# Reading a nanobody interface on an Rrf2 regulator

The target is an Rrf2 family transcriptional regulator from Paenibacillus, possibly just one domain of the protein. The site spans two helical segments, the loops beside them and a little strand.

Target sequence: MTKRNIGSLQYKSFGLALQALVVLAKDGGTCPSCEIAKMMSSEPTLLRRILAKLAKESILVTREGRDGGYTLNKAPDQLTLAEVYRALEVGEARHEAVSGTMCVSDFGTQMKTACCGILEEVDRSVTEVLKNYTVADVVRKAGY

Starting nanobody (VHH): EVQLVESGGGLVQAGGSLRLSCVASGITIDDGFLAWYRQPPGNERDWVATIFFKNLFYADSVKGRFTVSRDNAKNTLYLQMNSLEPEDTATYYCWDHDNKIWGQGTLVTVSS

Backbone model:
């Protein structure tokens, strides 16, 4: 996967993560990744990576064994969209994609510094908006 | 008008039990998104438990001791509190996420 595709994958990952979290918030109990993918009509490989990332960040917990799967580790009203955004490193992927277009030179280094500063301001603004919303809000805005 | 009214608070000895009630009016709570919070004296309001559809969530400090439940026929949310500790002393509030309303609170005091 190219550096540019990494940034696009992370934006898609945020959208898929929100859908998976809505499914888990509604269904309760432990849900295997294949059943989550089936309910979402999404590709299981990408979804498995997303779920693993959310578990690494303690948003989900895994259950071991043959009937393993994922369940929410936090109440949907205690899980902000900012936390999901950070767990998937969406801002970092954007910064990496921009940095990857810069040439190896004094000019490229100066541009990297300038752009990183601006992108940090964008990420703070995104985070400030997203921390006002929870997974519970997404469930309700989706009409459930 | 949507209202939540808590009751069932009081004084109890450590190790004891209480059941709090939160009666809703102006809405039905069947599929509602409801939570219990508590505010210890002189402190900020802390999350205790949430009921969301069929799912129950608890703060680590109360897991295994507290149970949240809902009686749709009585339009009432409950919090069963067992093995109470002095640190559980607080005013307990019912929260309706969908309507963004709080109840008035009920005081629980746990003596040692």
């Amino acid at each position: 996967m190219t550096k540019r595709n990494i940034g696009s994958l992370q934006y898609k990952s945020f959208g898929l993560a929100l859908q998976a979290l809505v499914v888990l918030a509604k269904d309760g109990g432990t849900c295997p990744s294949c059943e989550i993918a089936k309910m979402m009509s999404s590709e299981p490989t990408l979804l498995r990576r997303i779920l693993a990332k959310l578990a690494k960040e303690s948003i989900l917990v895994t259950r071991e064994g043959r009937d393993g799967g994922y369940t929410l580790n936090k109440a949907p009203d205690q899980l902000t969209l900012a936390e999901v955004y950070r767990a998937l490193e969406v801002g970092e992927a954007r910064h990496e994609a921009v940095s990857g277009t810069m040439c190896v030179s004094d000019f490229g280094t100066q541009m990297k510094t300038a752009c990183c500063g601006i992108l940090e301001e964008v990420d703070r603004s995104v985070t400030e908006v997203l921390k006002n919303y929870t997974v519970a809000d997404v469930v309700r805005k989706a009409g459930y | 008008e949507v209202q939540l009214v808590e009751s069932g608070g009081g004084l109890v000895q450590a190790g004891g039990s209480l059941r709090l009630s939160c009666v809703a009016s102006g809405i039905t709570i069947d599929d509602g998104f409801l939570a219990w919070y508590r505010q210890p004296p002189g402190n900020e309001r802390d999350w205790v438990a949430t009921i969301f559809f069929k799912n129950l969530f608890y703060a680590d400090s109360v897991k295994g001791r507290f149970t949240v439940s809902r009686d749709n026929a009585k339009n009432t949310l409950y919090l069963q509190m067992n093995s109470l500790e002095p640190e559980d002393t607080a005013t307990y509030y019912c929260w309706d996420h969908d309507n963004k309303i709080w109840g008035q609170g009920t005081l629980v005091t746990v003596s040692s």

Numbering runs sequentially along each chain, without an antibody scheme. Structures were predicted, and every effect on binding is a computational judgment of the modelled interface, not a measurement.

At the start, the binder's CDR2 lay against target A25, K26, V139 and the stretch from L72 to D77, while its framework residues Y37 and W47 met target Q78. CDR1 and CDR3 reached the target helix carrying A136, D137 and R140. Each candidate made a single change to the baseline, the best design up to that point.

## 1. F57→M

With F57→M in CDR2, the candidate was expected to bind about as well as the baseline. The phenylalanine had packed on target L72, K74, A75 and P76. Methionine kept K74 and A75 and traded the others for N73, while binder F33 and H97 gained packing elsewhere. A long, flexible, nonpolar chain could apparently stand in for the ring, but the change was not kept.

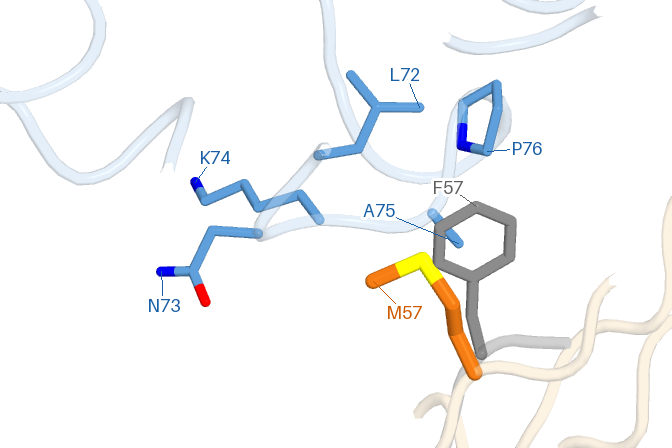
F57→M beside target L72, N73, K74, A75 and P76, with the old side chain gray, the new one orange and the target's residues blue. Throughout, dashed lines are the polar contacts of just the one model drawn; the text goes by what most predictions agree on, which may be fewer bonds.

## 2. F57→E

F57→E was expected to give a much weaker binder. No reliable binding arrangement emerged, so there were no new contacts to read. Burying a carboxylate where the ring had covered target L72, A75 and P76 would plausibly be costly. F57 stayed.

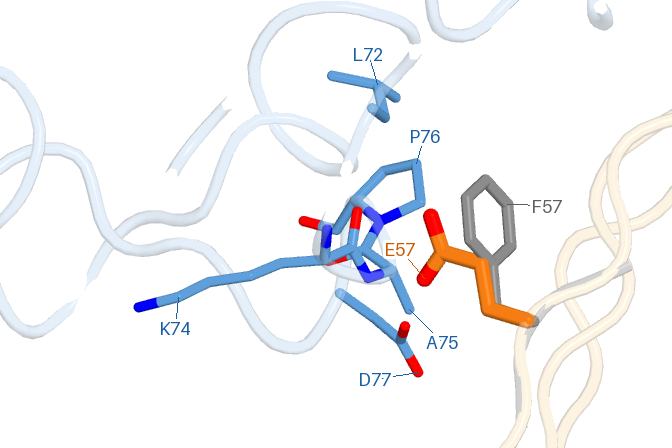
F57→E, laid onto the earlier design's pose, near target L72, K74, A75, P76 and D77.

## 3. H97→Y

The CDR3 change H97→Y was expected to make a stronger binder. Histidine had packed on target A136 and hydrogen-bonded to D137. Tyrosine preserved both interactions, added packing on D77 and D137, and bonded to the D137 backbone too. Its larger ring and hydroxyl seemed to suit this partly polar surface, and the candidate became the baseline.

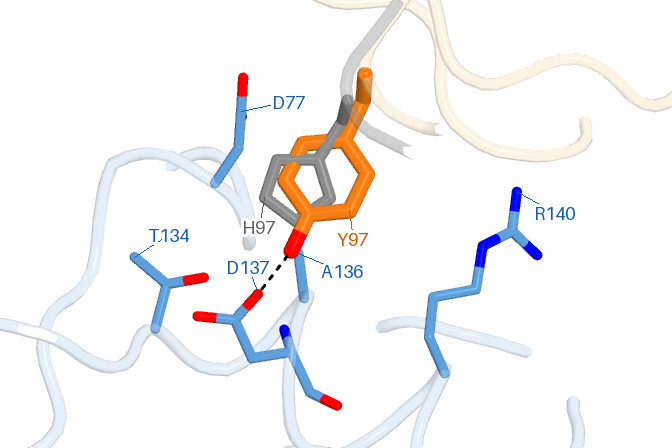
H97→Y among target D77, T134, A136, D137 and R140.

## 4. D98→T

A weaker binder was expected from D98→T, also in CDR3. Aspartate had formed a salt bridge with target R140, whereas threonine only grazed R140 and Y144. Binder K100 now sat near the like-charged R140, and Y97 lost its bond to the target backbone. Despite some added packing, removing the arginine's acidic partner probably hurt, and D98 was retained.

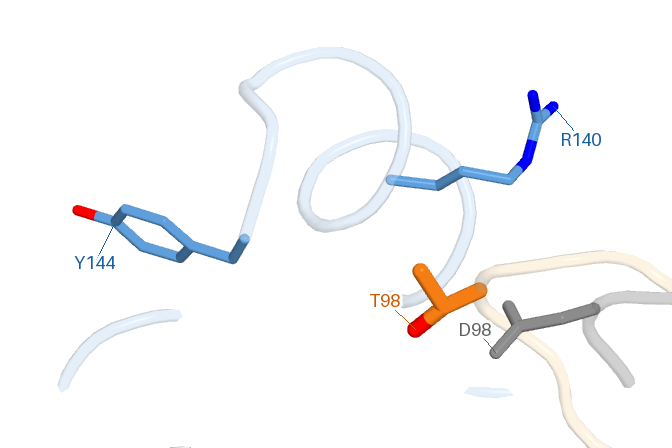
D98→T next to target R140 and Y144.

## 5. F57→V

The candidate carrying F57→V was expected to be a far weaker binder and was dropped. It could not be placed on the target with confidence. Valine is nonpolar but short and branched, and probably could not cover the surface from target L72 to P76 as the ring had.

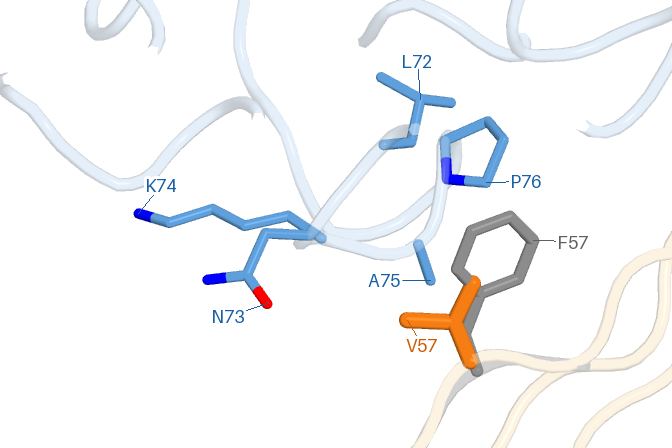
F57→V, overlaid on the earlier design's pose, with target L72, N73, K74, A75 and P76.

## 6. F52→L

For F52→L in CDR2, the expectation was a much weaker binder. Phenylalanine had packed on target A25, P76 and V139, while leucine reached only A25 and P76. The ring appeared to tie together separate parts of the target chain that a smaller side chain could not span. F52 remained.

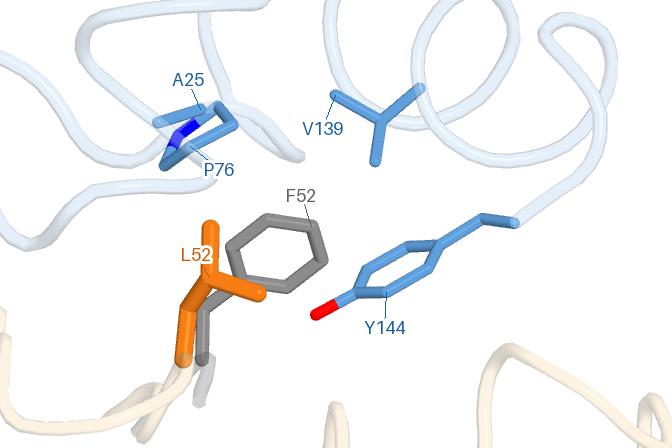
F52→L with target A25, P76, V139 and Y144.

## 7. G32→S

G32→S, in CDR1, was expected to yield a stronger binder and was carried forward alongside Y97. Glycine had made no consistent contact, serine merely brushed target R140, and binder Y97 lost its bond to the target D137 backbone. The contacts did not explain the gain, though replacing a flexible glycine may have steadied the loop.

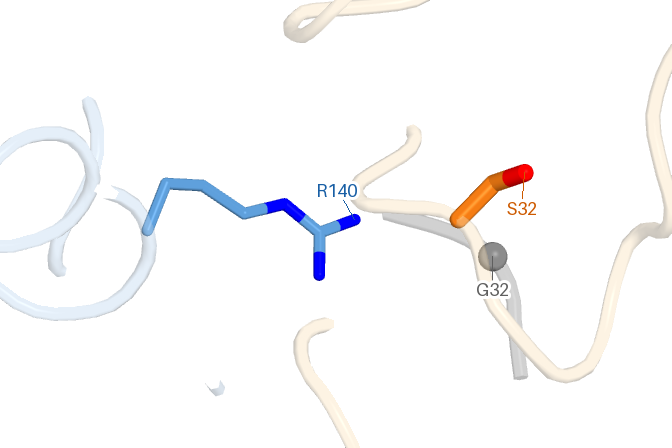
G32→S near target R140.

## 8. F53→M

F53→M in CDR2 produced what was expected to be a much weaker binder. In the baseline, the ring rested on target K26, V139 and Y144, but methionine only skimmed K26 and Y144. Binder Y97 regained its backbone bond, yet D31 lost its hydrogen bond to target R140 and F33 left V139. The ring may therefore have helped seat CDR1 as well, and it stayed.

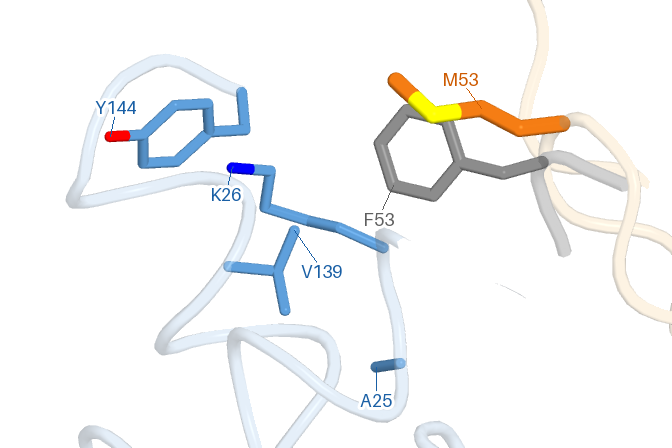
F53→M beside target A25, K26, V139 and Y144.

## 9. D31→A

After D31→A in CDR1, the candidate was expected to be neither a stronger nor a weaker binder. Both residues hydrogen-bonded to target R140 through the binder's backbone, which would explain why the carboxylate was dispensable. The baseline did not change.

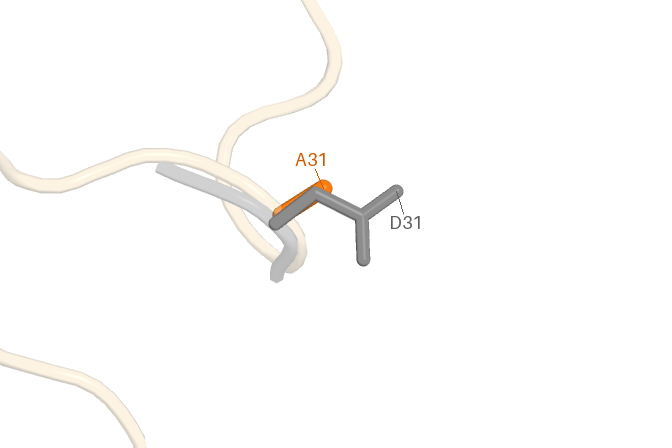
D31→A, with no target residue close enough to be drawn.

## 10. F52→W

F52→W was expected to make a weaker binder. Like phenylalanine in this baseline, tryptophan packed on target P76, A136 and V139, but it swapped packing on A25 for a hydrogen bond to that residue's backbone. Binder Y97 exchanged a bond to target T134 for one to the D137 backbone, while D31 lost target R140 and F33 lost V139. The bulkier ring may have displaced its neighbors, and it was not adopted.

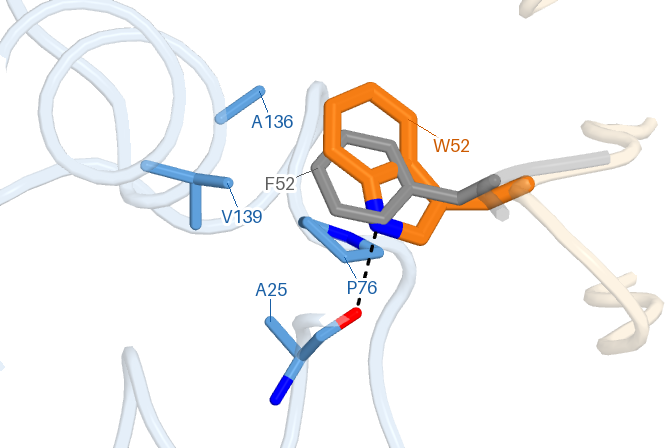
F52→W among target A25, P76, A136 and V139.

## 11. A35→K

A far weaker binder was expected with A35→K, at the end of CDR1. Alanine had scarcely met target D77, and lysine formed a salt bridge with it. Other contacts appeared too, but binder F33 shifted from target V139 and R140 to D77, and Y37 lost its hydrogen bond to target Q78. Fitting in the long side chain seemed to cost more than the charge pair returned, and A35 was kept.

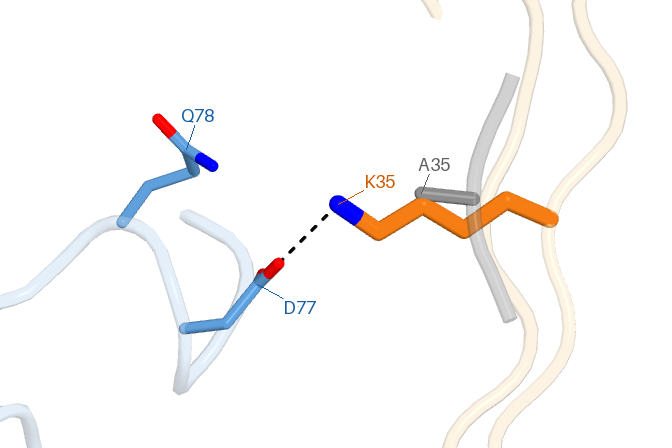
A35→K next to target D77 and Q78.

## 12. S32→T

The candidate with S32→T was expected to be a binder of similar strength. Threonine touched target R140 as lightly as serine had, and binder T50 lost its packing on target A75. Either small hydroxyl-bearing residue seemed acceptable, consistent with a role in shaping the loop. S32 stayed.

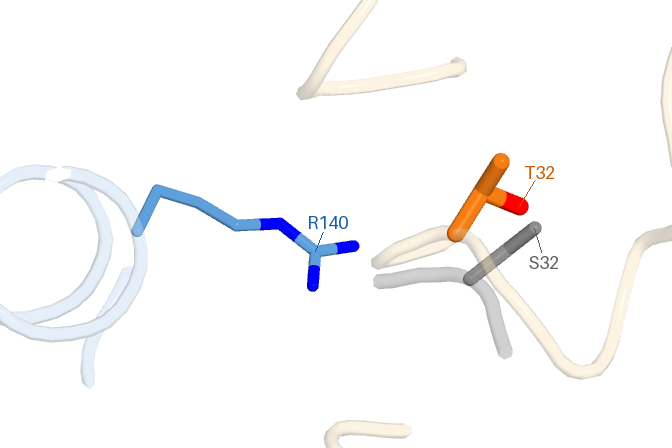
S32→T near target R140.

## 13. F57→L

With F57→L, the design was expected to be a much weaker binder, so the baseline stood. No dependable pose was found. Since leucine is as nonpolar as methionine, hydrophobicity alone seemed insufficient on the target's L72 to P76 surface. Reach and shape probably mattered too.

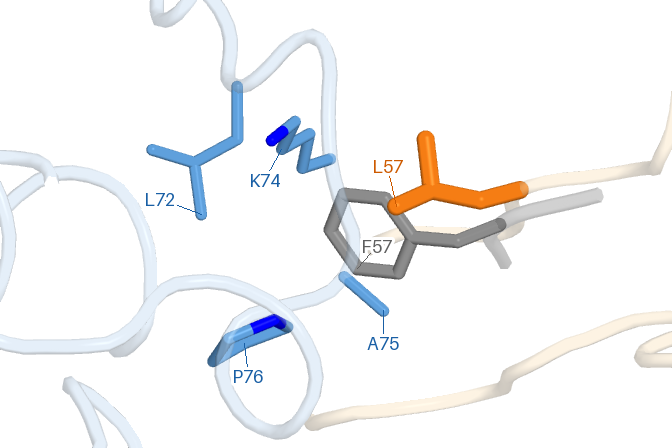
F57→L, placed on the earlier design's pose, beside target L72, K74, A75 and P76.

## 14. T50→D

T50→D in CDR2 was expected to leave a far weaker binder. Threonine had packed on target A75 and D77 and hydrogen-bonded to D77, whereas the aspartate candidate had no trustworthy pose. Two carboxylates so close together would probably repel each other. T50 was retained.

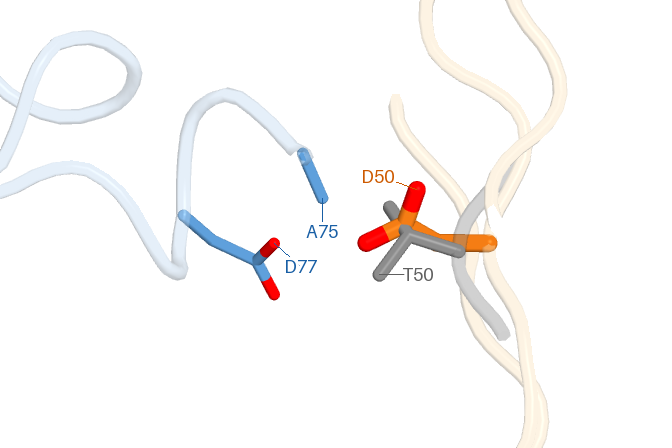
T50→D, laid onto the earlier design's pose, with target A75 and D77.

## 15. F53→I

The F53→I candidate was expected to be a weaker binder and was set aside. Isoleucine made no lasting contact where phenylalanine had covered target K26, V139 and Y144. Together with methionine, this suggested a need for a broad, flat ring, although the contacts did not explain why isoleucine cost less.

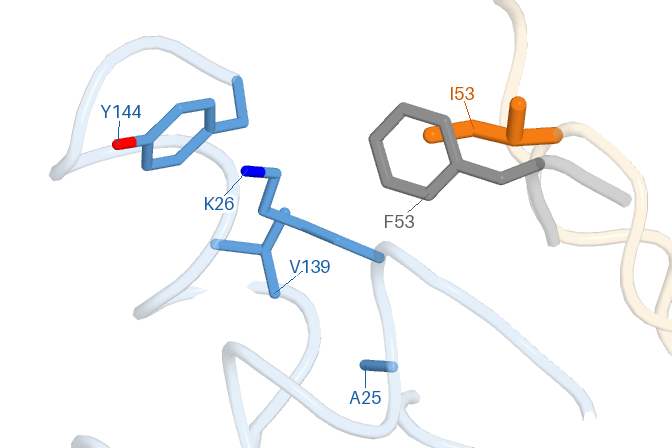
F53→I near target A25, K26, V139 and Y144.

## 16. F57→K

For F57→K, a much weaker binder was expected. The complex could not be modelled with confidence. Lysine has methionine's length, but it would bring a positive charge to a largely nonpolar patch beside target K74. F57 remained in the baseline.

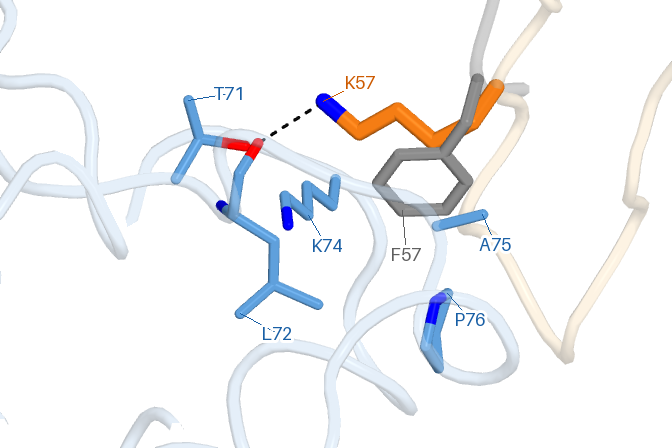
F57→K, overlaid on the earlier design's pose, near target T71, L72, K74, A75 and P76.

## 17. D31→S

D31→S was expected to give about as strong a binder as the baseline and was not carried forward. Serine kept the backbone hydrogen bond to target R140, just as alanine had, again suggesting that the side chain contributed little.

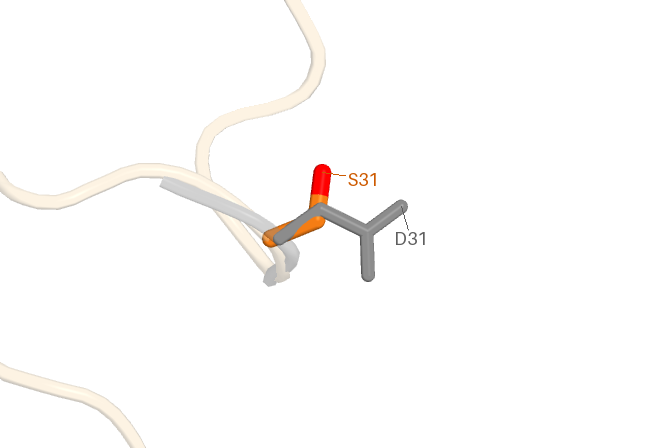
D31→S, with no target residue near enough to be shown.

## 18. T50→K

The expectation for T50→K was a weaker binder. Lysine replaced threonine's hydrogen bond to target D77 with a salt bridge but no longer packed on A75. Despite gains elsewhere, binder Y37 lost its bond to target Q78, W47 left target A75, and F52 left target A25. The charge suited D77, but the length probably disturbed the surrounding fit, and T50 stayed.

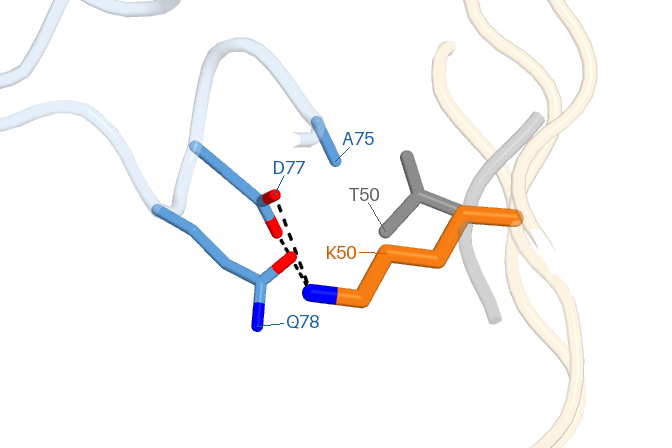
T50→K beside target A75, D77 and Q78.

## The final design

The best design combined H97→Y and G32→S. It was expected to be a much stronger binder than the starting nanobody, although its modelled interface carried only moderate confidence.

Final sequence: EVQLVESGGGLVQAGGSLRLSCVASGITIDDSFLAWYRQPPGNERDWVATIFFKNLFYADSVKGRFTVSRDNAKNTLYLQMNSLEPEDTATYYCWDYDNKIWGQGTLVTVSS

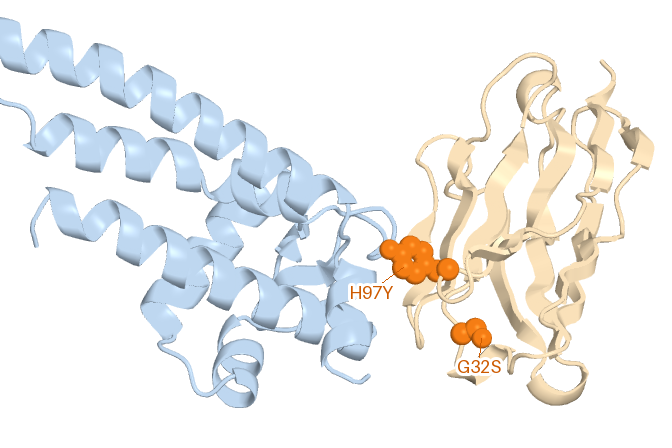
The whole final complex, with the target pale blue, the binder pale orange and the side chains that differ from the start as orange spheres.

## What this target wants

The predictions favored three CDR2 phenylalanines: F52 on target A25, P76, A136 and V139, F53 on target K26, V139 and Y144, and F57 on the target's L72 to P76 stretch. Among the replacements tried at these positions, only methionine at 57 held its own.

Along the target helix, they favored tyrosine at binder 97, hydrogen-bonding to target T134 and D137, and aspartate at 98, paired with target R140. Serine or threonine suited binder 32, while 31 worked through its backbone and accepted alanine or serine. Binder F33, Y37, W47 and N55 also made contacts but were never varied.

Near target D77, the predictions favored small, neutral residues, namely binder A35 and T50. They argued against an acid at 50, and against lysine at either position, even with a salt bridge. The other things to avoid were charged or branched aliphatic residues at 57, a smaller or larger side chain at 52, and loss of the ring at 53.